# A nanobody against a Bdellovibrionales glycosyltransferase

A glutamate projects from a helix of the target, a glycosyltransferase from a Bdellovibrionales bacterium, and much of the nanobody's CDR2 gathers around it. All structures and binding effects here are computed, not measured, and may be mistaken.

Target sequence: MEPRLAGLDGIFVIHCKTGYEDRARSIEKQLAALPAGFEYVLDKDANELSAADKAWISPELSPGTQSVLCKHRLAHQMAYERGYQRCLILEDDVLLSRDFSLQLVSVLEESRTLGEDHTIFLSSACHMYTPRSRLRKGTQLYEHEASRAADSYILTHTASERRLAWFETHQANWPIDHLFNHMDPEIGLKFLWLGDPIVEQGSENGTFTSWVEGNPPPWLTAAKWKAEKFYKKHILRNLK

Starting nanobody: EVQLVESGGGLVQAGGSLRLSCVASGITFSSNSMAWYRQPPGNERDWVATIPSYGTYYADSVKGRFTVSRDNAKNTLYLQMNSLEPEDTATYYCWDSGRNIWGQGTLVTVSS

Computed backbone of the complex, before any changes:
């Protein structure tokens, strides 16, 4: 009779309090009818970082990146202190699939068969897909050598514990998703990707691919993005 | 200890109004998504309304008739129910969805 999703202990939404109310309204609308509810992670906006926070983070990272790192660390602390076995971390600008709750329950069921030494990335990120040749009927989760985007992931109790211990002895020198790539192999955590993503980022036509560094005109950015999406999703994925 | 206590339920004629309250103790609301659910006699709990930090959201069956609000200074959640119908008869529960904490419920009976 409880309205919680089976196998999920909580949802944390990473949110910047000032200037981002439209993002909050979007994610609130998407989560309102889910039988899981959520809690914002509001502390640690860029102007709220303590001296200890800044000492943990490389000073060469932008204030926004520093804030995101601290908010994700705080979400880990909250999950760990509450004893959550599995929780969902979302950034406030994600778009959830129409059938998100049903799909998430299925993912959580598979996650439990695979132990606790992993995190699960739910977003296609910048068109990052498991090659079609690896996809198997009845399997949703695939191990990879890197994270995806940190805009949506399932955090296990084991992952929260090990990451928090690592944070106590290491400085954060990279944005959060790159930090996972450097940290997680050292602490025995696997990267699992959902083969058919159920989350997308909210900015569609201005997104660069991960290997493009320049700032081209907006119309060229959108055209390149669409061409690359078509190539990666429909051509490259099928050749692998 | 965290507790949620609902009040304001009772018997009302169809077309009438009621205002439910839910008072929280042991927590501060401001970051939490709060919700109202209802359980009709012999049925499952149904979602009614959700109030996170910025917006309000309603089930289709209550849109335009019910209004959820909160007073964070008083740690109180409200549900204003107007144009009540017999189908609104249920036990109404408040829920702190972030911490998964339920109140004990308050019964609303709408007579025809």
């Amino acid at each position: 009779m409880e309205p919680r999703l089976a196998g999920l202990d909580g949802i944390f939404v990473i949110h910047c309090k000032t200037g981002y109310e439209d993002r909050a309204r979007s994610i609130e609308k998407q989560l309102a009818a889910l039988p899981a509810g959520f809690e914002y992670v509001l502390d640690k906006d860029a102007n709220e970082l303590s001296a200890a926070d800044k000492a943990w983070i490389s000073p060469e990272l932008s204030p926004g990146t520093q804030s995101v790192l601290c908010k994700h660390r705080l979400a880990h602390q909250m999950a760990y202190e509450r004893g959550y076995q599995r929780c969902l971390i979302l950034e406030d600008d994600v778009l959830l699939s129409r059938d998100f709750s049903l799909q998430l329950v299925s993912v959580l069921e598979e996650s439990r068969t695979l132990g606790e030494d992993h995190t699960i990335f739910l977003s296609s990120a910048c068109h990052m897909y498991t090659p079609r040749s690896r996809l198997r009927k009845g399997t949703q989760l695939y191990e990879h050598e890197a994270s995806r985007a940190a805009d949506s992931y399932i955090l296990t109790h084991t992952a929260s514990e090990r990451r928090l211990a690592w944070f106590e002895t290491h400085q954060a020198n990279w944005p959060i998703d790159h930090l996972f790539n450097h940290m997680d192999p050292e602490i025995g955590l696997k990267f699992l990707w959902l083969g058919d993503p159920i989350v997308e980022q909210g900015s569609e036509n201005g997104t660069f691919t991960s290997w493009v560094e320049g700032n081209p005109p907006p119309w060229l950015t959108a055209a390149k993005w669409k061409a690359e999406k078509f190539y990666k999703k429909h051509i490259l994925r099928n050749l692998k | 200890e965290v507790q949620l206590v609902e009040s304001g339920g009772g018997l009302v004629q169809a077309g009438g109004s009621l205002r439910l309250s839910c008072v929280a103790s042991g927590i501060t609301f401001s970051s939490n998504s709060m919700a109202w659910y209802r359980q009709p006699p012999g049925n499952e709990r149904d979602w009614v309304a959700t109030i996170p930090s910025y917006g309000t959201y309603y089930a289709d069956s209550v849109k335009g008739r019910f209004t959820v609000s909160r007073d964070n200074a008083k740690n109180t959640l409200y549900l204003q129910m107007n144009s009540l119908e017999p189908e609104d008869t249920a036990t109404y529960y408040c829920w702190d969805s972030g911490r998964n904490i339920w109140g004990q419920g308050t019964l609303v009976t709408v007579s025809s």

Numbering is sequential along each chain, with no antibody scheme. That glutamate is the target's Glu28. Beside its helix, the target's Phe38, Glu39 and Tyr40 run from a loop into a strand and pair with the binder's CDR1 backbone. CDR3 and the framework reach toward the target's Pro3 and Arg4. Each step changes the best design so far, and only improvements are kept.

## CDR2 and the Glu28 helix

The binder bearing Pro52Leu is predicted to perform about like the starting design, which stays. Leucine rests against the target's Glu28 and Phe38, as proline does, so a larger hydrocarbon appears to fit. However, the binder's Ser33 loses its hold on Phe38 and its Ser53 leaves Tyr40, which may cancel any gain.

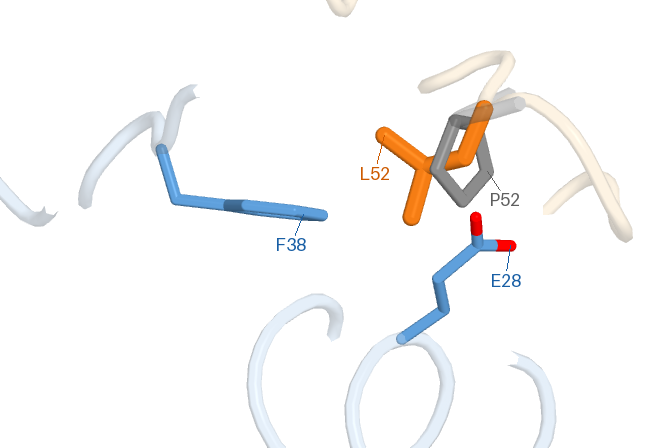
Pro52Leu beside Glu28 and Phe38, with the old side chain gray, the new one orange and target residues blue. The close-ups each come from a single predicted structure, whose polar contacts are dashed; only those that persist from model to model count as bonds in the text.

Pro52Asn makes the modelled binder far less sticky. No reliable pose emerges, so there are no new contacts to read. Plausibly, a polar amide is poorly suited to the spot against the target's Phe38 ring that proline and leucine both occupy.

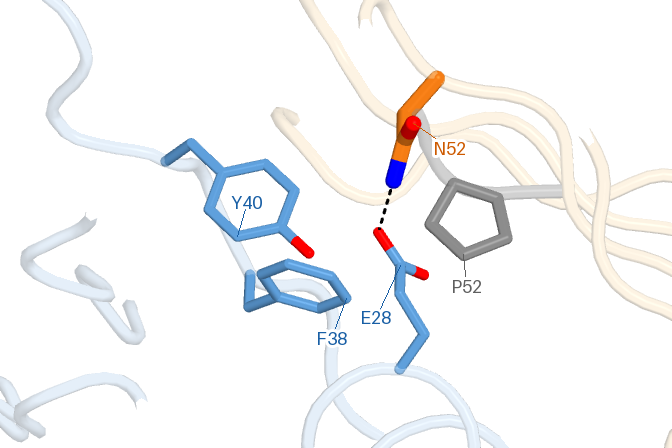
Pro52Asn with the target's Glu28, Phe38 and Tyr40.

Once Ser53Asn/Tyr57Glu is introduced, the predicted interaction weakens sharply, again without a trustworthy pose. Beforehand, the binder's Ser53 touches the target's Tyr40, while its Tyr57 hydrogen-bonds to Glu28 and lies along Lys29 and Ala32. Glutamate would remove that ring and bring negative charge near Glu28, though this step cannot separate the two changes.

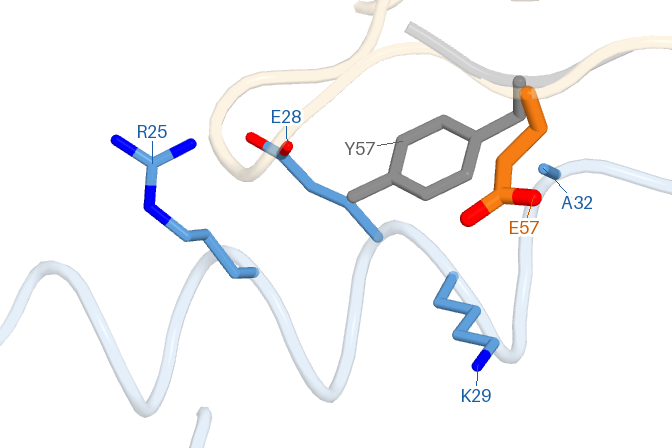
Tyr57Glu laid onto the earlier pose, with the target's Arg25, Glu28, Lys29 and Ala32.

For Ser33Leu/Tyr57Phe, computed affinity is far down, and the binder cannot be placed with confidence. Its Ser33, in CDR1, normally sits close enough to the target's Phe38 for a backbone hydrogen bond, and leucine may crowd it. Phenylalanine, meanwhile, lacks the hydroxyl that Tyr57 offers Glu28. Either could be responsible.

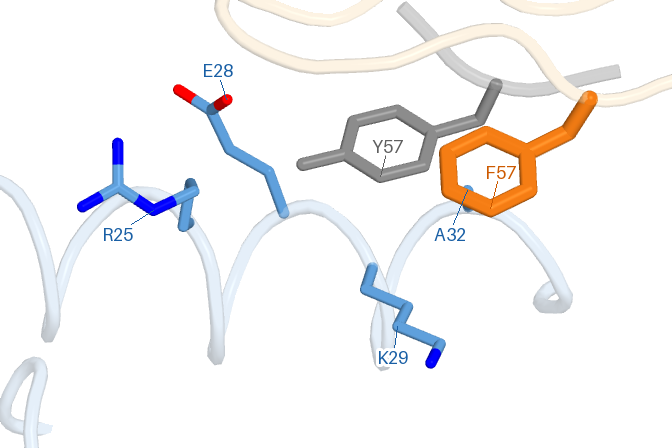
Tyr57Phe with the target's Arg25, Glu28, Lys29 and Ala32.

The binder bearing Ser53Asn alone is predicted to outperform the start, and becomes the best design so far. Like serine, asparagine touches the target's Tyr40 and bonds to Glu28 through its backbone. The binder's Ser33 even loses its backbone bond to Phe38, so the contacts do not explain the gain. The result does point to Tyr57Glu as the likely liability in the earlier pair.

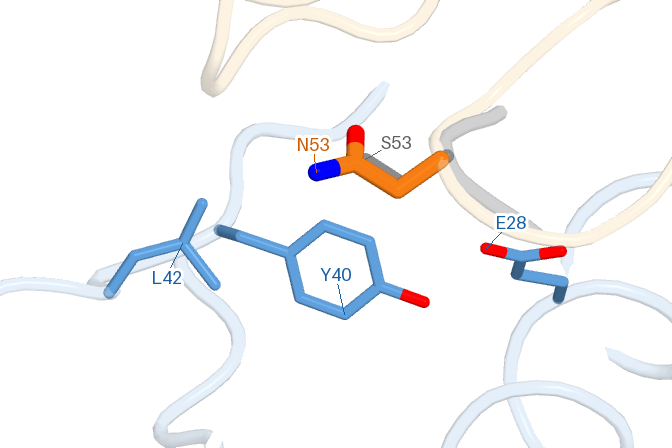
Ser53Asn with the target's Glu28, Tyr40 and Leu42.

## CDR1 and CDR3 around Glu39

Ser31Arg/Arg99Thr leaves the modelled binder less sticky, with no dependable pose. The binder's Ser31 pairs backbone to backbone with the target's Tyr40, an arrangement that a long arginine might disturb. In CDR3, threonine would relieve the like-charge approach of Arg99 to the target's Arg82, but could also sacrifice their packing. Neither change can be blamed individually.

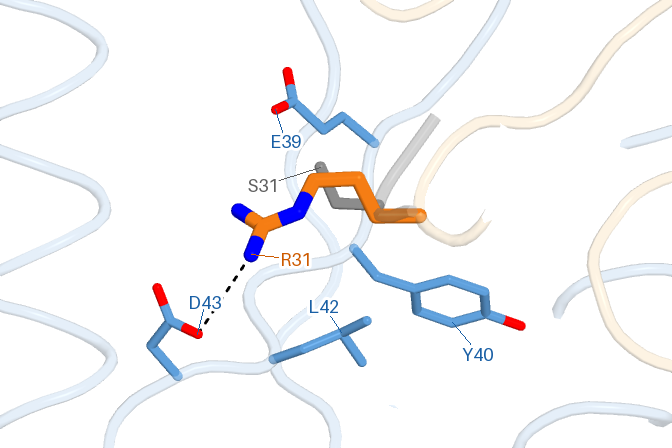
Ser31Arg with the target's Glu39, Tyr40, Leu42 and Asp43.

With Asn32His/Trp95Tyr, the predicted interaction strengthens, and both changes are carried forward. The binder's Asn32 only grazes the target's Glu39, whereas histidine lies against it and forms a hydrogen bond. In CDR3, the smaller Tyr95 keeps tryptophan's contact with the target's Pro3 but gives up Gly37. Elsewhere, the binder's Ser31 gains packing with Tyr40 and its Tyr54 leaves His15. The new hydrogen bond is an attractive explanation, but this step does not isolate it.

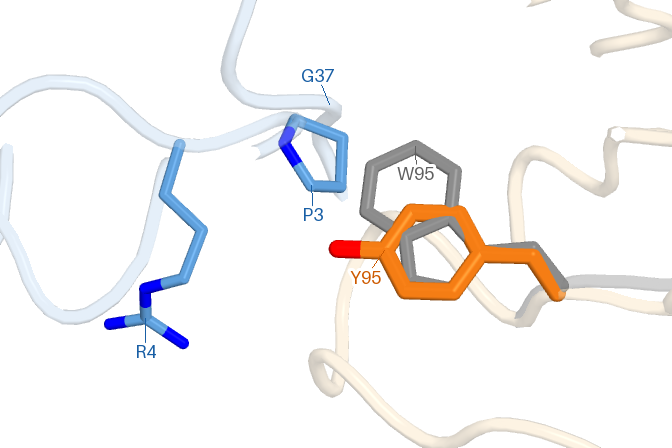
Trp95Tyr with the target's Pro3, Arg4 and Gly37.

Ser33Gly brings computed affinity down. Serine nestles against the target's Phe38, and glycine hardly reaches it. Even this small side chain seems to supply useful packing, and glycine may also loosen the backbone.

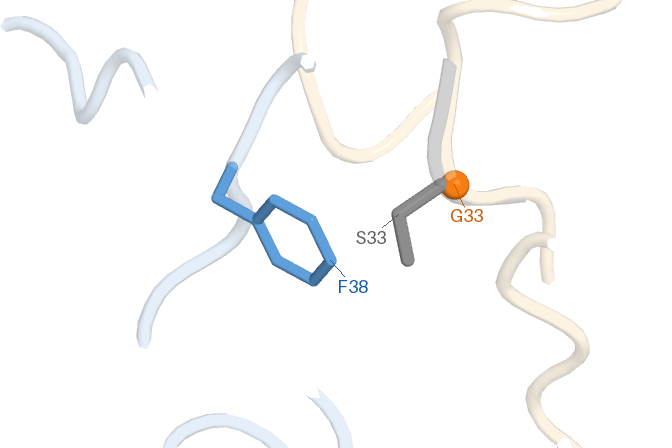
Ser33Gly beside the target's Phe38.

The binder bearing His32Lys is predicted to underperform the best design so far. Lysine stays against the target's Glu39 and replaces histidine's hydrogen bond with a salt bridge, but its charge also approaches the target's Arg82. Repulsion there, along with the cost of ordering a flexible chain, may outweigh the ion pair.

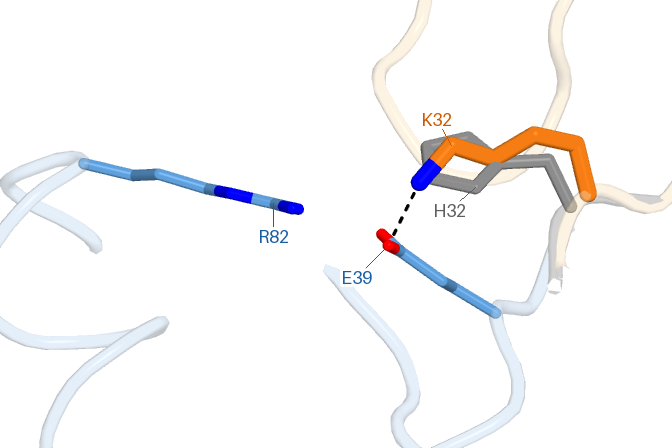
His32Lys with the target's Glu39 and Arg82.

## Along Phe38 and Tyr40

Pro52Ile renders the modelled binder stickier and is kept. Isoleucine meets the same target residues as proline, Glu28 and Phe38, while the binder's Ser31 loses its packing with Tyr40. The contacts alone do not explain the improvement. Its branched shape may fill the space better than proline or leucine, although leucine was tried in an earlier background.

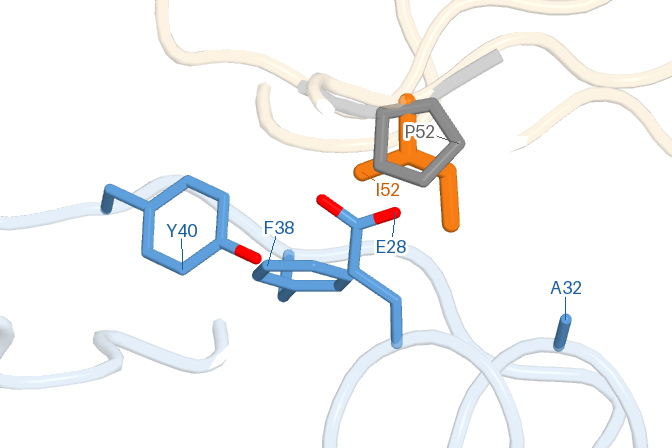
Pro52Ile with the target's Glu28, Ala32, Phe38 and Tyr40.

When His32Asn restores the original residue, the predicted interaction weakens greatly. Asparagine still touches the target's Glu39 but makes no hydrogen bond, and a new salt bridge from the binder's Arg99 to Glu39 does not compensate. This reversal isolates histidine's contribution and suggests that it drove much of the earlier paired gain.

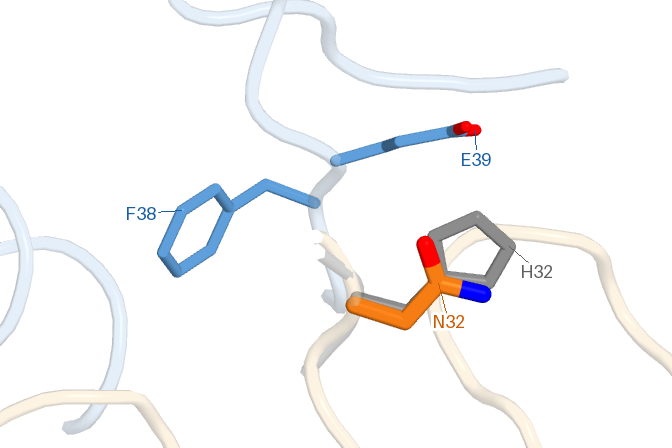
His32Asn with the target's Phe38 and Glu39.

For Ser31Lys/Asn100Asp, computed affinity falls steeply. Lysine preserves serine's backbone bond to the target's Tyr40 and its contact with Leu42. Aspartate touches the target's Arg4, as asparagine does, without forming a salt bridge. The visible losses lie in CDR2, where Asn53 leaves Tyr40 and Gly55 loses its backbone bond to Glu28. Which change causes this is unclear.

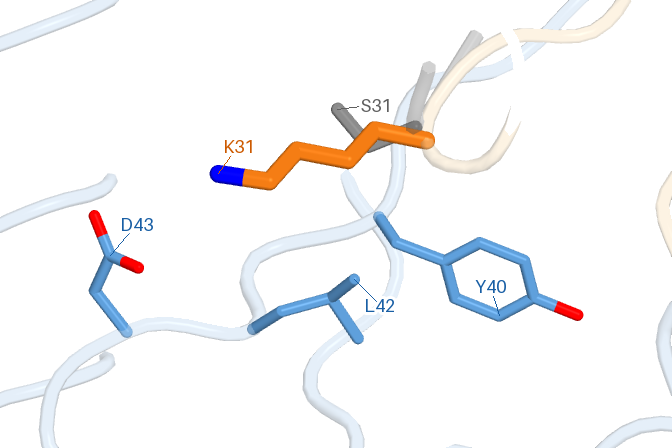
Ser31Lys with the target's Tyr40, Leu42 and Asp43.

## The tips of CDR2 and CDR3

The binder bearing Tyr54Phe is predicted to fall far short of the best design so far. Both rings lie across the target's Glu21, Ala24, Arg25 and Glu28, with the same backbone bond to Glu28. The binder's Ser97 gains contact with Gly37, but its Asn53 again loses Tyr40, and its Gly55 the bond to Glu28. Tyrosine's hydroxyl may help seat the loop. It bonds to the target's His15 in the starting model but not in the best design so far, so that reason is uncertain.

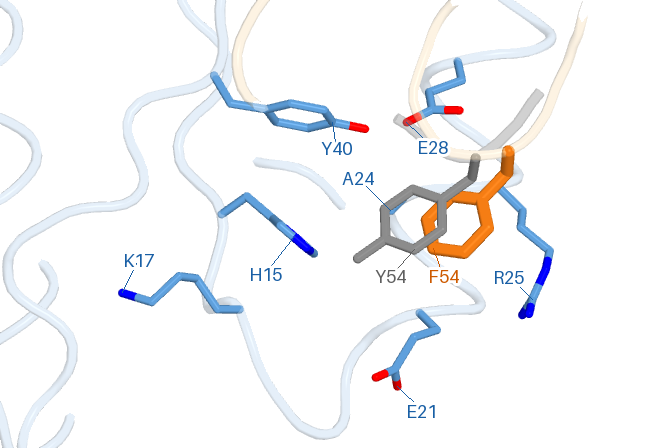
Tyr54Phe with the target's His15, Lys17, Glu21, Ala24, Arg25, Glu28 and Tyr40.

Gly55Val/Gly98Leu makes the modelled binder much less sticky. Valine trades glycine's backbone bond to the target's Glu28 for contact with Arg25, and leucine presses against Glu39, which glycine only brushes. The pose shifts, bringing the framework's Tyr37 and Trp47 onto the target's Ala33 and Ala32, respectively. CDR1 loses its bonds to Tyr40 and Glu39 and its contact with Leu42. Added bulk at either position could be displacing the binder.

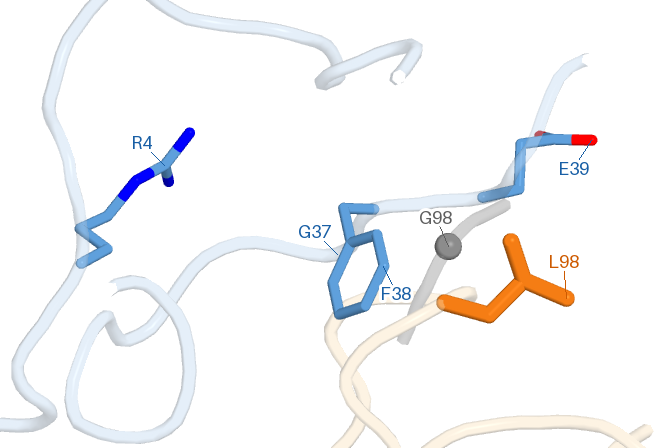
Gly98Leu with the target's Arg4, Gly37, Phe38 and Glu39.

## The whole interface

The best design overall carries Asn32His/Pro52Ile/Ser53Asn/Trp95Tyr. It is predicted to bind far better than the start, with moderate confidence in the modelled interface.

Final nanobody: EVQLVESGGGLVQAGGSLRLSCVASGITFSSHSMAWYRQPPGNERDWVATIINYGTYYADSVKGRFTVSRDNAKNTLYLQMNSLEPEDTATYYCYDSGRNIWGQGTLVTVSS

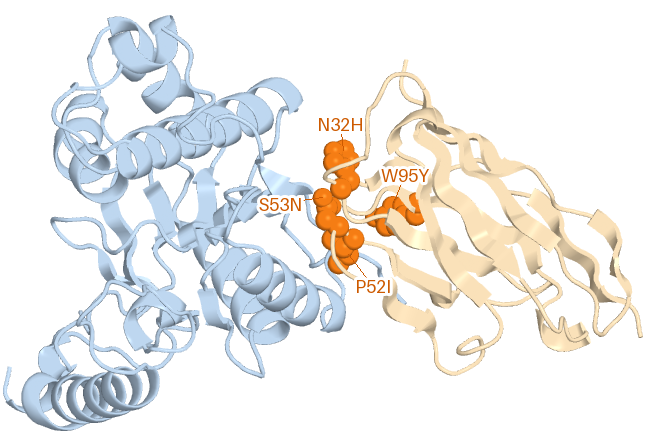
The final complex, with the target pale blue, the binder pale orange and the side chains that differ from the start as orange spheres.

The predictions favor a CDR2 fitted closely around the target's Glu28, with branched, hydrophobic Ile52 against Phe38, Asn53 beside Tyr40, and Tyr54, hydroxyl included, across the helix. In CDR1, they favor His32 hydrogen-bonded to the target's Glu39 and a small Ser33 against Phe38. An aromatic residue at binder position 95 covers the target's Pro3, though tyrosine's own benefit is untested.

They disfavor asparagine at binder positions 52 and 32, lysine at 32, glycine at 33, phenylalanine at 54, and probably glutamate at 57. On weaker evidence from paired changes, they also favor keeping Tyr57 and Asn100, avoiding long cationic side chains at 31, and leaving Gly55 and Gly98 small.